What a small binder needs on the strand edge and leucine patch of a HicB family antitoxin

The surface covered here has two parts: the exposed edge of a strand, which a binder strand can pair with through backbone hydrogen bonds, and a greasy patch built from helix and loop residues, with several acidic side chains around both. It belongs to a type II toxin-antitoxin system HicB family antitoxin from Cyanobacteriota, and the sequence used may be only one domain of it. The binder is a 76-residue minibinder. Every structure and every binding outcome described below was computed, and none of it was measured at the bench.

Target sequence: MPKNKTLDEKYPHLSRFLDVQGWVEIGQDEYSSSFVRALDPGGLIFEGQNTYATLDDALADLNAGVQAYMEENGI
Starting binder: QEFEFDEDEEILEEDEIFKNKKLSPLIRQLQIARILARMFGPKDYSIKFEQISDNTYSFTLEDKKGRKIKFTAKVN

In silico complex, binder last:
Amino acid sequence: MPKNKTLDEKYPHLSRFLDVQGWVEIGQDEYSSSFVRALDPGGLIFEGQNTYATLDDALADLNAGVQAYMEENGI
Amino acid sequence: QEFEFDEDEEILEEDEIFKNKKLSPLIRQLQIARILARMFGPKDYSIKFEQISDNTYSFTLEDKKGRKIKFTAKVN
């Protein structure tokens, strides 16, 4: 089994977002066709694409999206 | 209709999960959750499972630090 990096190592901004700010959703549901979404108590702050080729692509998109949000909001 | 088993703790590779169209949506999301739980590290975590509607299921992965990931699976 290949050795995997931790969330902190691969996706540091996603890890910090989950630790101090909000949560994520994975998978389409009744109200959204996006595969990944990030939220905080104020609502939806990032919505990704409907499909990704790999899980790494989806997590990288989340990581970049929450980074931008946190930088814009001084978090 | 055979069910299984708690036997195989085998986790599929990430590429297989996304490429394998024969996986049920619920199994796919469970496998993704197992990958992400391992990325949290060897810590205790909890999983809460619920049915949201006739064809939609949800479960939430939460670690001891309170980091939360909610998974949704739509089945036909």

In the starting model, the binder's third strand ran along target residues V24 to I26. Binder K68, K70 and T72 made backbone hydrogen bonds there, while I69 and F71 pointed greasy side chains at the target's L18, V24 and I26. Binder R67, at the start of that strand, formed a salt bridge with target D8 and a hydrogen bond to S15. The binder's first two helices covered the greasy patch: F18 sat against target F35, Y52, T54 and L55, I32 and I35 met L55, L36 met L59, and M39 reached L7, Y11 and L59. This design was the first parent sequence.

The first variant was E13R+T72I. Binder E13, in a loop, had no steady contact with the target. T72, on strand 3, made a backbone hydrogen bond with target I26 and lay against D29. The two mutations together were predicted to make binding stronger, so both were carried into the parent sequence. R13 still touched nothing steadily, and I72 kept the same two contacts T72 had, so the contacts don't explain the gain.

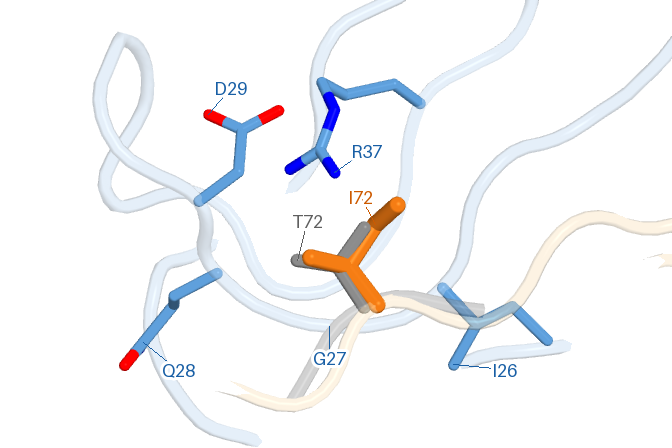
T72I in the binder, with target residues I26, G27, Q28, D29 and R37; the old side chain is gray, the new one orange and the target blue. Here and below, any dashes link polar atoms that lie close in one sampled model; a bond that most other predictions lack is treated as absent in the text.

I69L+F71D changed two strand 3 residues. Binder I69 packed against target L18, V24 and I26, and F71 against I26. For this pair, the model expected binding to fall sharply, and the parent sequence stayed as it was. The complex could not be placed with any confidence, so there are no new contacts to read. A likely factor is the charged aspartate replacing a greasy ring beside I26, though I69L can't be cleared.

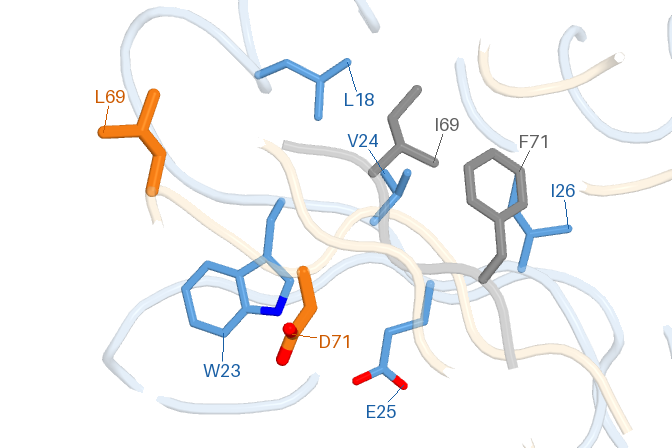
I69L and F71D laid onto the earlier design's pose, with target residues L18, W23, V24, E25 and I26.

F40K+K65M+F71N covered three places. Binder F40, on helix 2, rested on target L7; K65, in a loop, only grazed D8 and D19; F71 packed on I26. The predicted verdict on the trio was much worse, and it was dropped. Again the model gave no trustworthy pose. Two greasy contacts had been swapped for a charged and a polar side chain, which may be why, but the three mutations can't be separated.

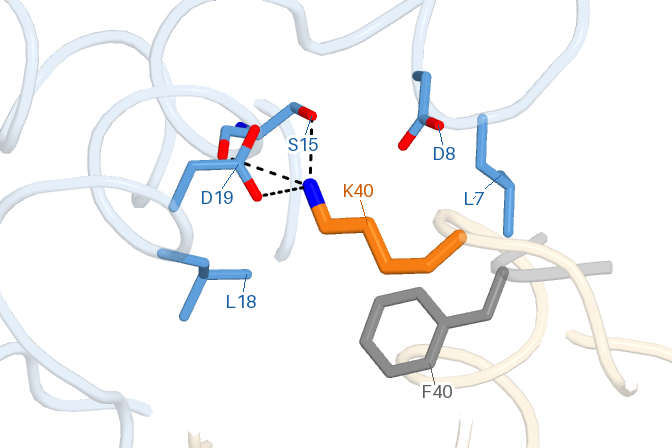
F40K in the binder, with target residues L7, D8, S15, L18 and D19.

E14A+L36I+F71W came next. Binder E14, on helix 1, packed on target T54 and L55 and hydrogen-bonded to the backbone of L55, with its negative charge uncomfortably close to D56. L36, on helix 2, sat on L59, and F71 on I26. Together these mutations were predicted to make binding far weaker, so the parent sequence didn't change. No reliable placement came out of the model. Tryptophan is bulkier than phenylalanine and may have crowded the strand, but that is only a guess from size.

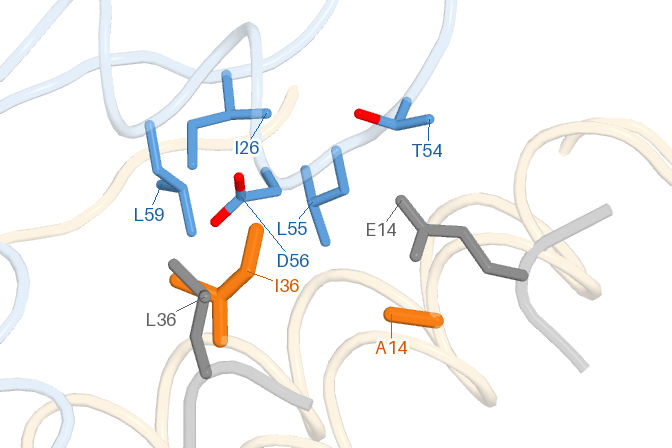
L36I and E14A in the binder, with target residues I26, T54, L55, D56 and L59.

F18Y+F71H altered one aromatic on each side of the interface. Binder F18, on helix 1, was nestled among target F35, A53, T54 and L55, and F71 lay on I26. For this variant, the model expected binding to drop a long way, and it was not kept. The pose was too uncertain to give contacts. Both mutations put polar groups where the parent sequence had purely greasy rings, a plausible cause that can't be assigned to either one.

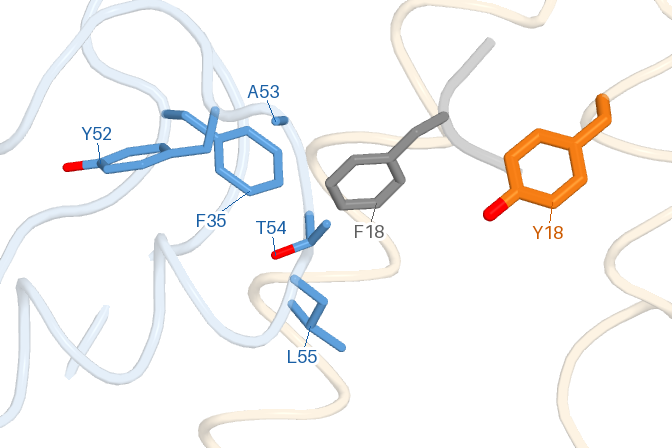
F18Y laid onto the earlier design's pose, with target residues F35, Y52, A53, T54 and L55.

F18V tested that helix 1 position by itself, replacing the ring that packed on target F35, A53, T54 and L55 with a much smaller side chain. The predicted verdict was worse binding, and F18 stayed. V18 had no steady contact with the target at all. Valine is probably too small to fill the space the ring had occupied.

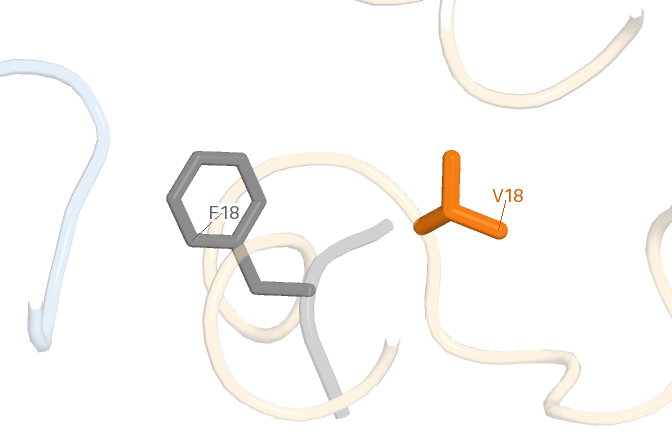
F18V, with the old binder laid onto the new pose; no target residue is close enough to be drawn.

M39S was another single mutation. Binder M39, on helix 2, made a backbone hydrogen bond with target L7, and its side chain packed on L7, Y11 and L59. Serine there was predicted to make binding weaker, so the methionine was retained. The backbone hydrogen bond survived, but all of the side-chain packing was gone. Serine is small and polar, so it likely couldn't replace methionine's greasy contact.

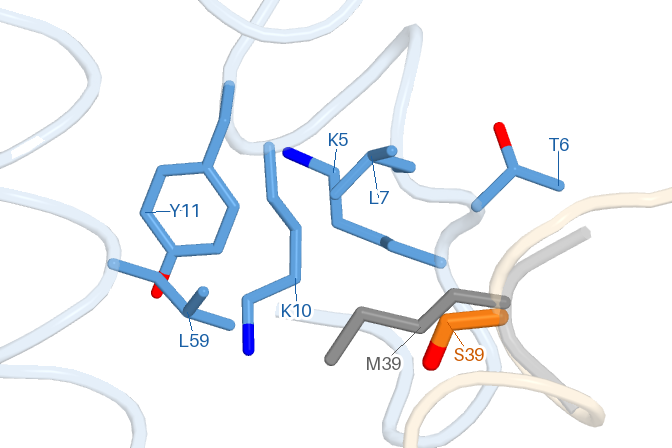
M39S in the binder, with target residues K5, T6, L7, K10, Y11 and L59.

E14T+F18L+I69V trimmed three side chains. Binder E14 touched target T54 and L55, F18 filled the space by F35, A53, T54 and L55, and I69 packed on L18, V24 and I26. For the triple variant, the model expected binding to fall steeply, and none of it was kept. T14 still met L55. The new leucine at binder position 18 lost only A53, and V69 lost only the target's L18. Binder K68 also lost its backbone hydrogen bond with V24. Smaller side chains probably left the packing looser, but the shares can't be divided.

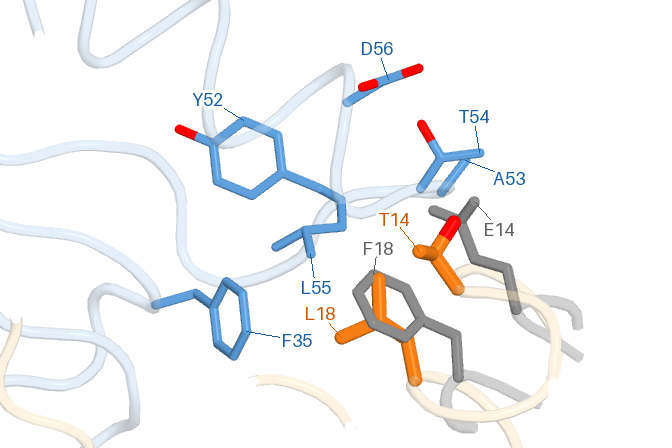
F18L and E14T in the binder, with target residues F35, Y52, A53, T54, L55 and D56.

K70W was made alone. Binder K70, on strand 3, formed backbone hydrogen bonds with target V24 and I26, and its side chain lay against E25. The predicted verdict was a large loss of binding, and the lysine stayed. W70 kept both of its backbone hydrogen bonds and packed on W23 and E25, but K68 lost its own with V24. The swap gave up a positive charge beside an acid, and the ring's bulk may have disturbed the strand pairing.

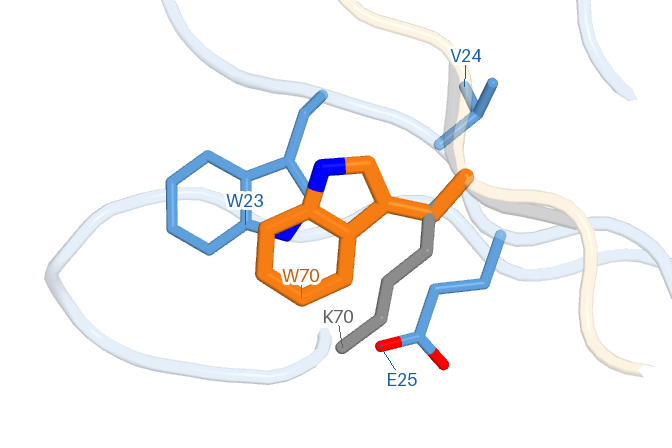
K70W in the binder, with target residues W23, V24 and E25.

E14F+I72L+K74L added greasy side chains at three positions. Binder E14 packed on target T54 and L55, I72 paired with I26 and lay on D29, and K74, near the end of strand 3, also lay on D29. Together they were predicted to make binding far weaker, so the parent sequence held. F14 kept L55, L72 added E25 to its contacts, and L74 stayed on D29. Elsewhere, I35 lost L55 and M39 lost L7. One possible cost is the lost lysine charge near D29, though the variant doesn't isolate it.

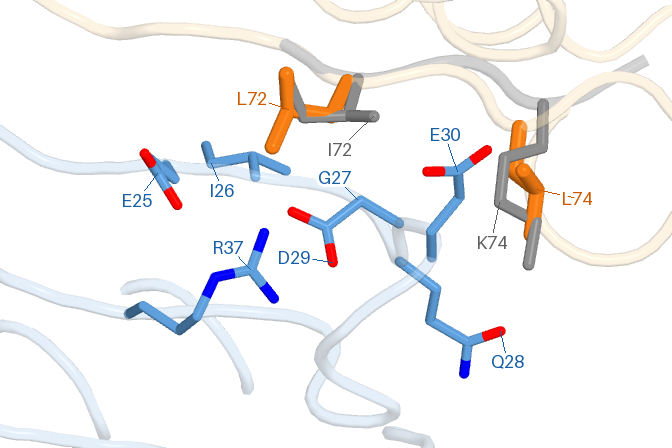
I72L and K74L in the binder, with target residues E25, I26, G27, Q28, D29, E30 and R37.

E14Q+K70E changed charge at two positions. Binder E14 touched target T54 and L55 close to D56, and K70 combined its backbone pairing with a side chain against E25. For this pair, the model expected a steep fall in binding, and it was not carried forward. Q14 kept only L55. E70 kept its backbone hydrogen bonds but set one negative charge beside another at E25, and that repulsion is the likeliest culprit.

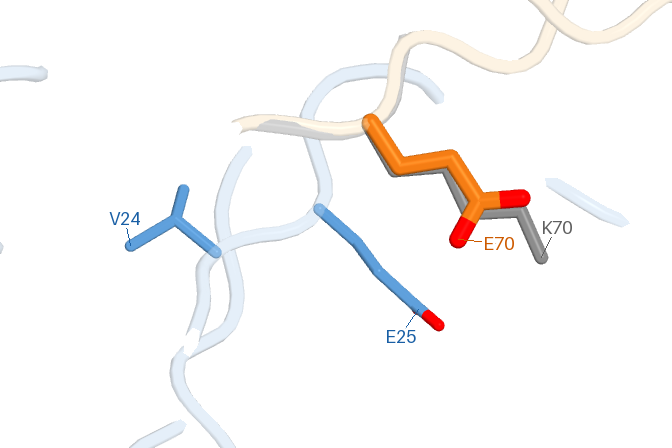
K70E in the binder, with target residues V24 and E25.

E14M+L36T+F71Y reached both helices and the strand. Binder E14 packed on target T54 and L55, L36 on L59, and F71 on I26. The predicted verdict was much worse binding, and the parent sequence stood. M14 still met L55 and Y71 still met I26, but T36 touched nothing steadily. I35 lost L55, and M39 lost Y11 and L59, while new contacts from I11 to K10 and from D15 to T54 didn't make up for it. Threonine's smaller, more polar side chain may have weakened the greasy patch.

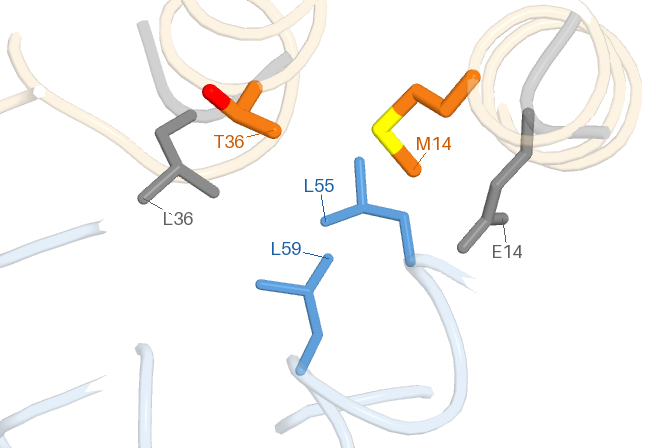
E14M and L36T, with the old binder laid onto the new pose and target residues L55 and L59.

E14K+K70N again paired helix 1 with strand 3. Binder E14 packed on target T54 and L55 near the like charge of D56, and K70 lay on E25. This variant was predicted to make binding weaker, so it was set aside. K14 did gain a salt bridge with D56, but it also sat near the like charge of K10 and no longer packed on L55. N70 kept all of K70's contacts. Asparagine has no charge to offer E25, which may have contributed.

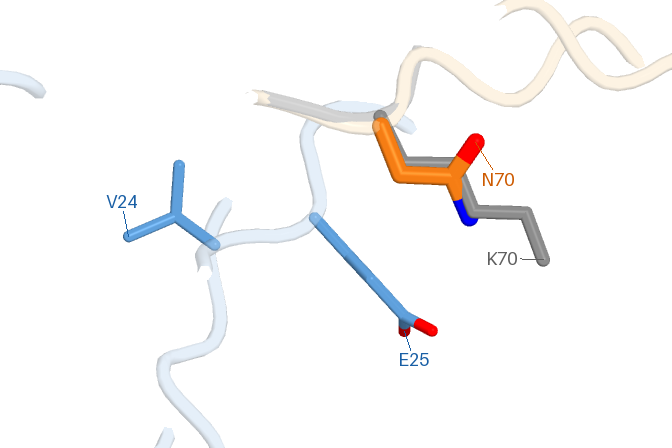
K70N in the binder, with target residues V24 and E25.

R67F was a single mutation at the start of strand 3. Binder R67 held a salt bridge with target D8 and a hydrogen bond to S15, and also packed on L18 and D19. For R67F, the model expected binding to fall by a large margin, and the arginine stayed. F67 kept only the contact with L18. A phenylalanine ring can't form a salt bridge with an acid, which fits the loss.

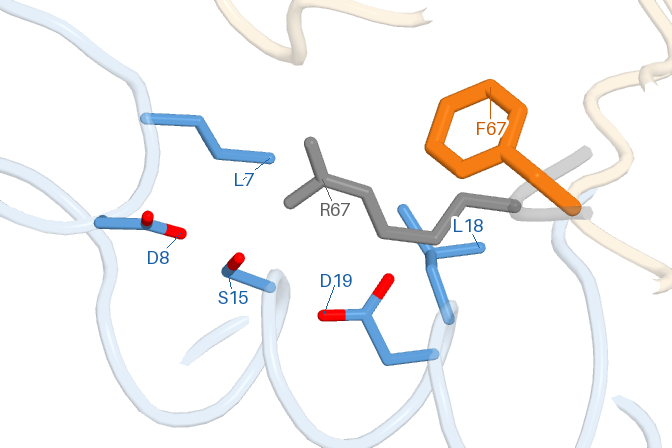
R67F in the binder, with target residues L7, D8, S15, L18 and D19.

F71V put a smaller greasy side chain on strand 3, where binder F71 packed on target I26. The predicted verdict was improved binding, and V71 entered the parent sequence. V71 still packed on I26. Elsewhere, binder S53 and T56 gained hydrogen bonds to E30, K65 gained a salt bridge with D8, and E14 was no longer crowded by D56, while I69 lost I26. Valine probably kept the greasy contact with less bulk.

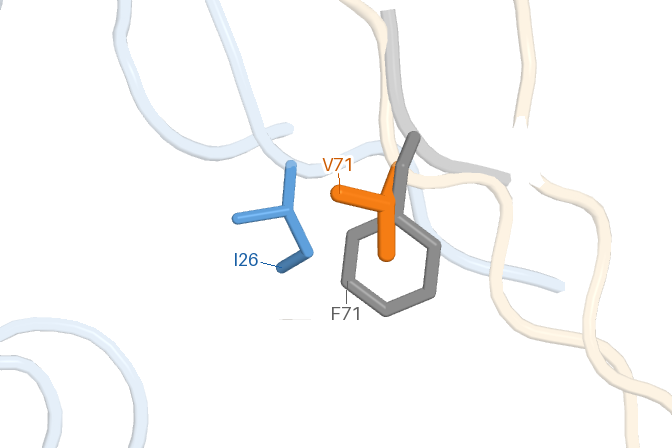
F71V in the binder, with target residue I26.

R13D+F40M+P42I was built on that sequence. Binder R13 and P42, both in loops, had no steady contact with the target, and F40 packed on L7. The three together were predicted to make binding stronger, and all were carried forward. D13 and I42 still touched nothing steadily, and M40 only brushed L7. I32 lost F35, and K70 lost its side-chain contact with E25. The contacts don't account for the gain, and no single mutation can claim it.

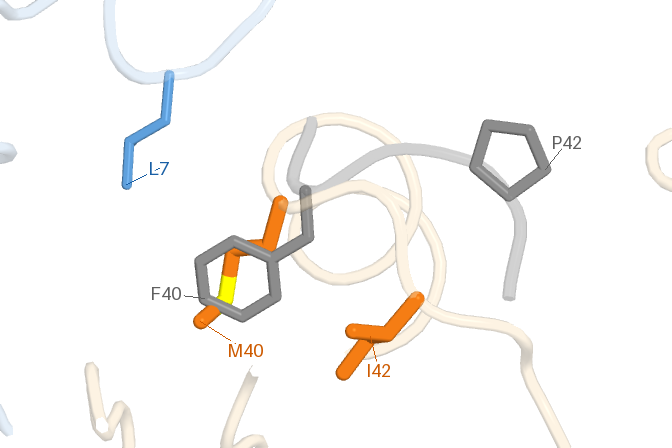
F40M and P42I in the binder, with target residue L7.

E14A was then tried alone. Binder E14 now packed only on target L55. For this mutation, the model expected binding to hold about level, and the parent sequence kept its glutamate. A14 also packed on L55, so the one contact at this position survived.

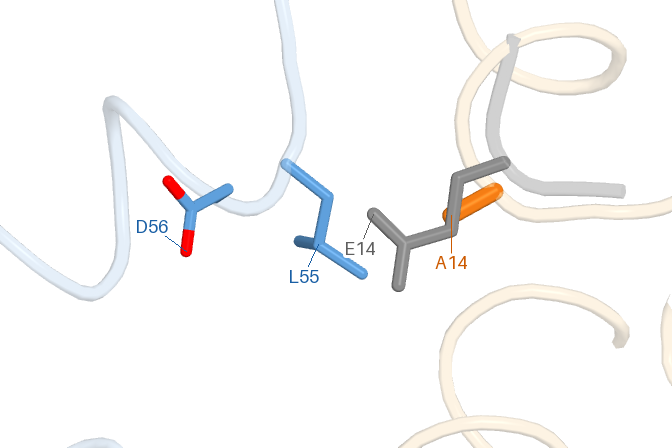
E14A in the binder, with target residues L55 and D56.

E14A+Q29R+L36M spanned both helices. Binder E14 packed on target L55, Q29 hydrogen-bonded to the backbone of I26, and L36 sat on L59. The predicted verdict was worse binding, and the variant was dropped. R29 moved to G27 and Q28, and M36 spread over I26, F35, L55 and L59. M39 and M40 also picked up contacts, but A14 lost its own and F18 lost F35, T54 and L55. Losing the F18 packing may have outweighed the gains.

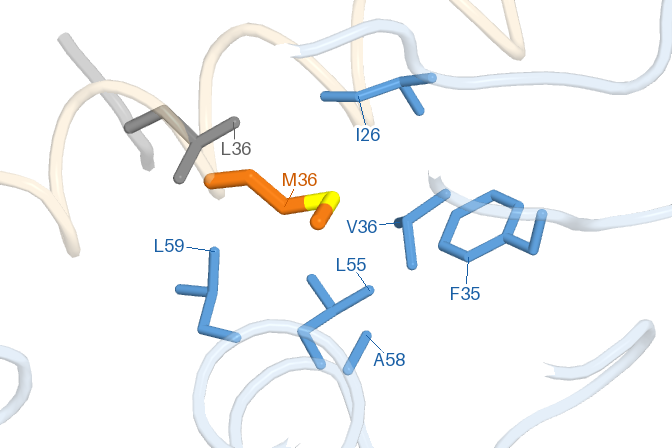
L36M in the binder, with target residues I26, F35, V36, L55, A58 and L59.

The best design overall was therefore the parent sequence after R13D+F40M+P42I. Against the starting binder it carried E13D, F40M, P42I, F71V and T72I, and it was predicted to bind far better.

Final binder: QEFEFDEDEEILDEDEIFKNKKLSPLIRQLQIARILARMMGIKDYSIKFEQISDNTYSFTLEDKKGRKIKVIAKVN

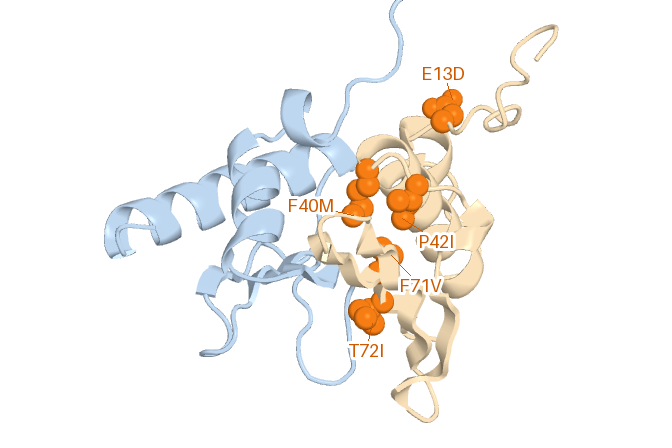
The whole final complex, with the target in pale blue, the binder in pale orange and the side chains that differ from the start as orange spheres.

For this target, the predictions favored a binder strand paired with V24 to I26 and helices that keep the leucine patch covered. On the strand, the clearest single results supported arginine at 67, facing D8 and S15, lysine at 70 beside E25, and a compact greasy residue at 71 on I26. Polar or bulkier residues at 71 appeared only in losing combinations, so the case against them is weaker. Isoleucine at 69 and 72 looked suitable, but neither was tested alone.

On the helices, phenylalanine at 18 and methionine at 39 each did better than a small replacement tried alone. Leucine at 36 and glutamine at 29 were changed only alongside other mutations, so keeping them is the cautious choice. Position 14 seemed tolerant, since alanine alone changed little. The gains involving 13, 40 and 42 came in groups and had no clear explanation in the contacts. What the predictions advise against is an acid next to E25, the loss of the positive charge facing D8, and shrinking the side chains that fill the greasy patch.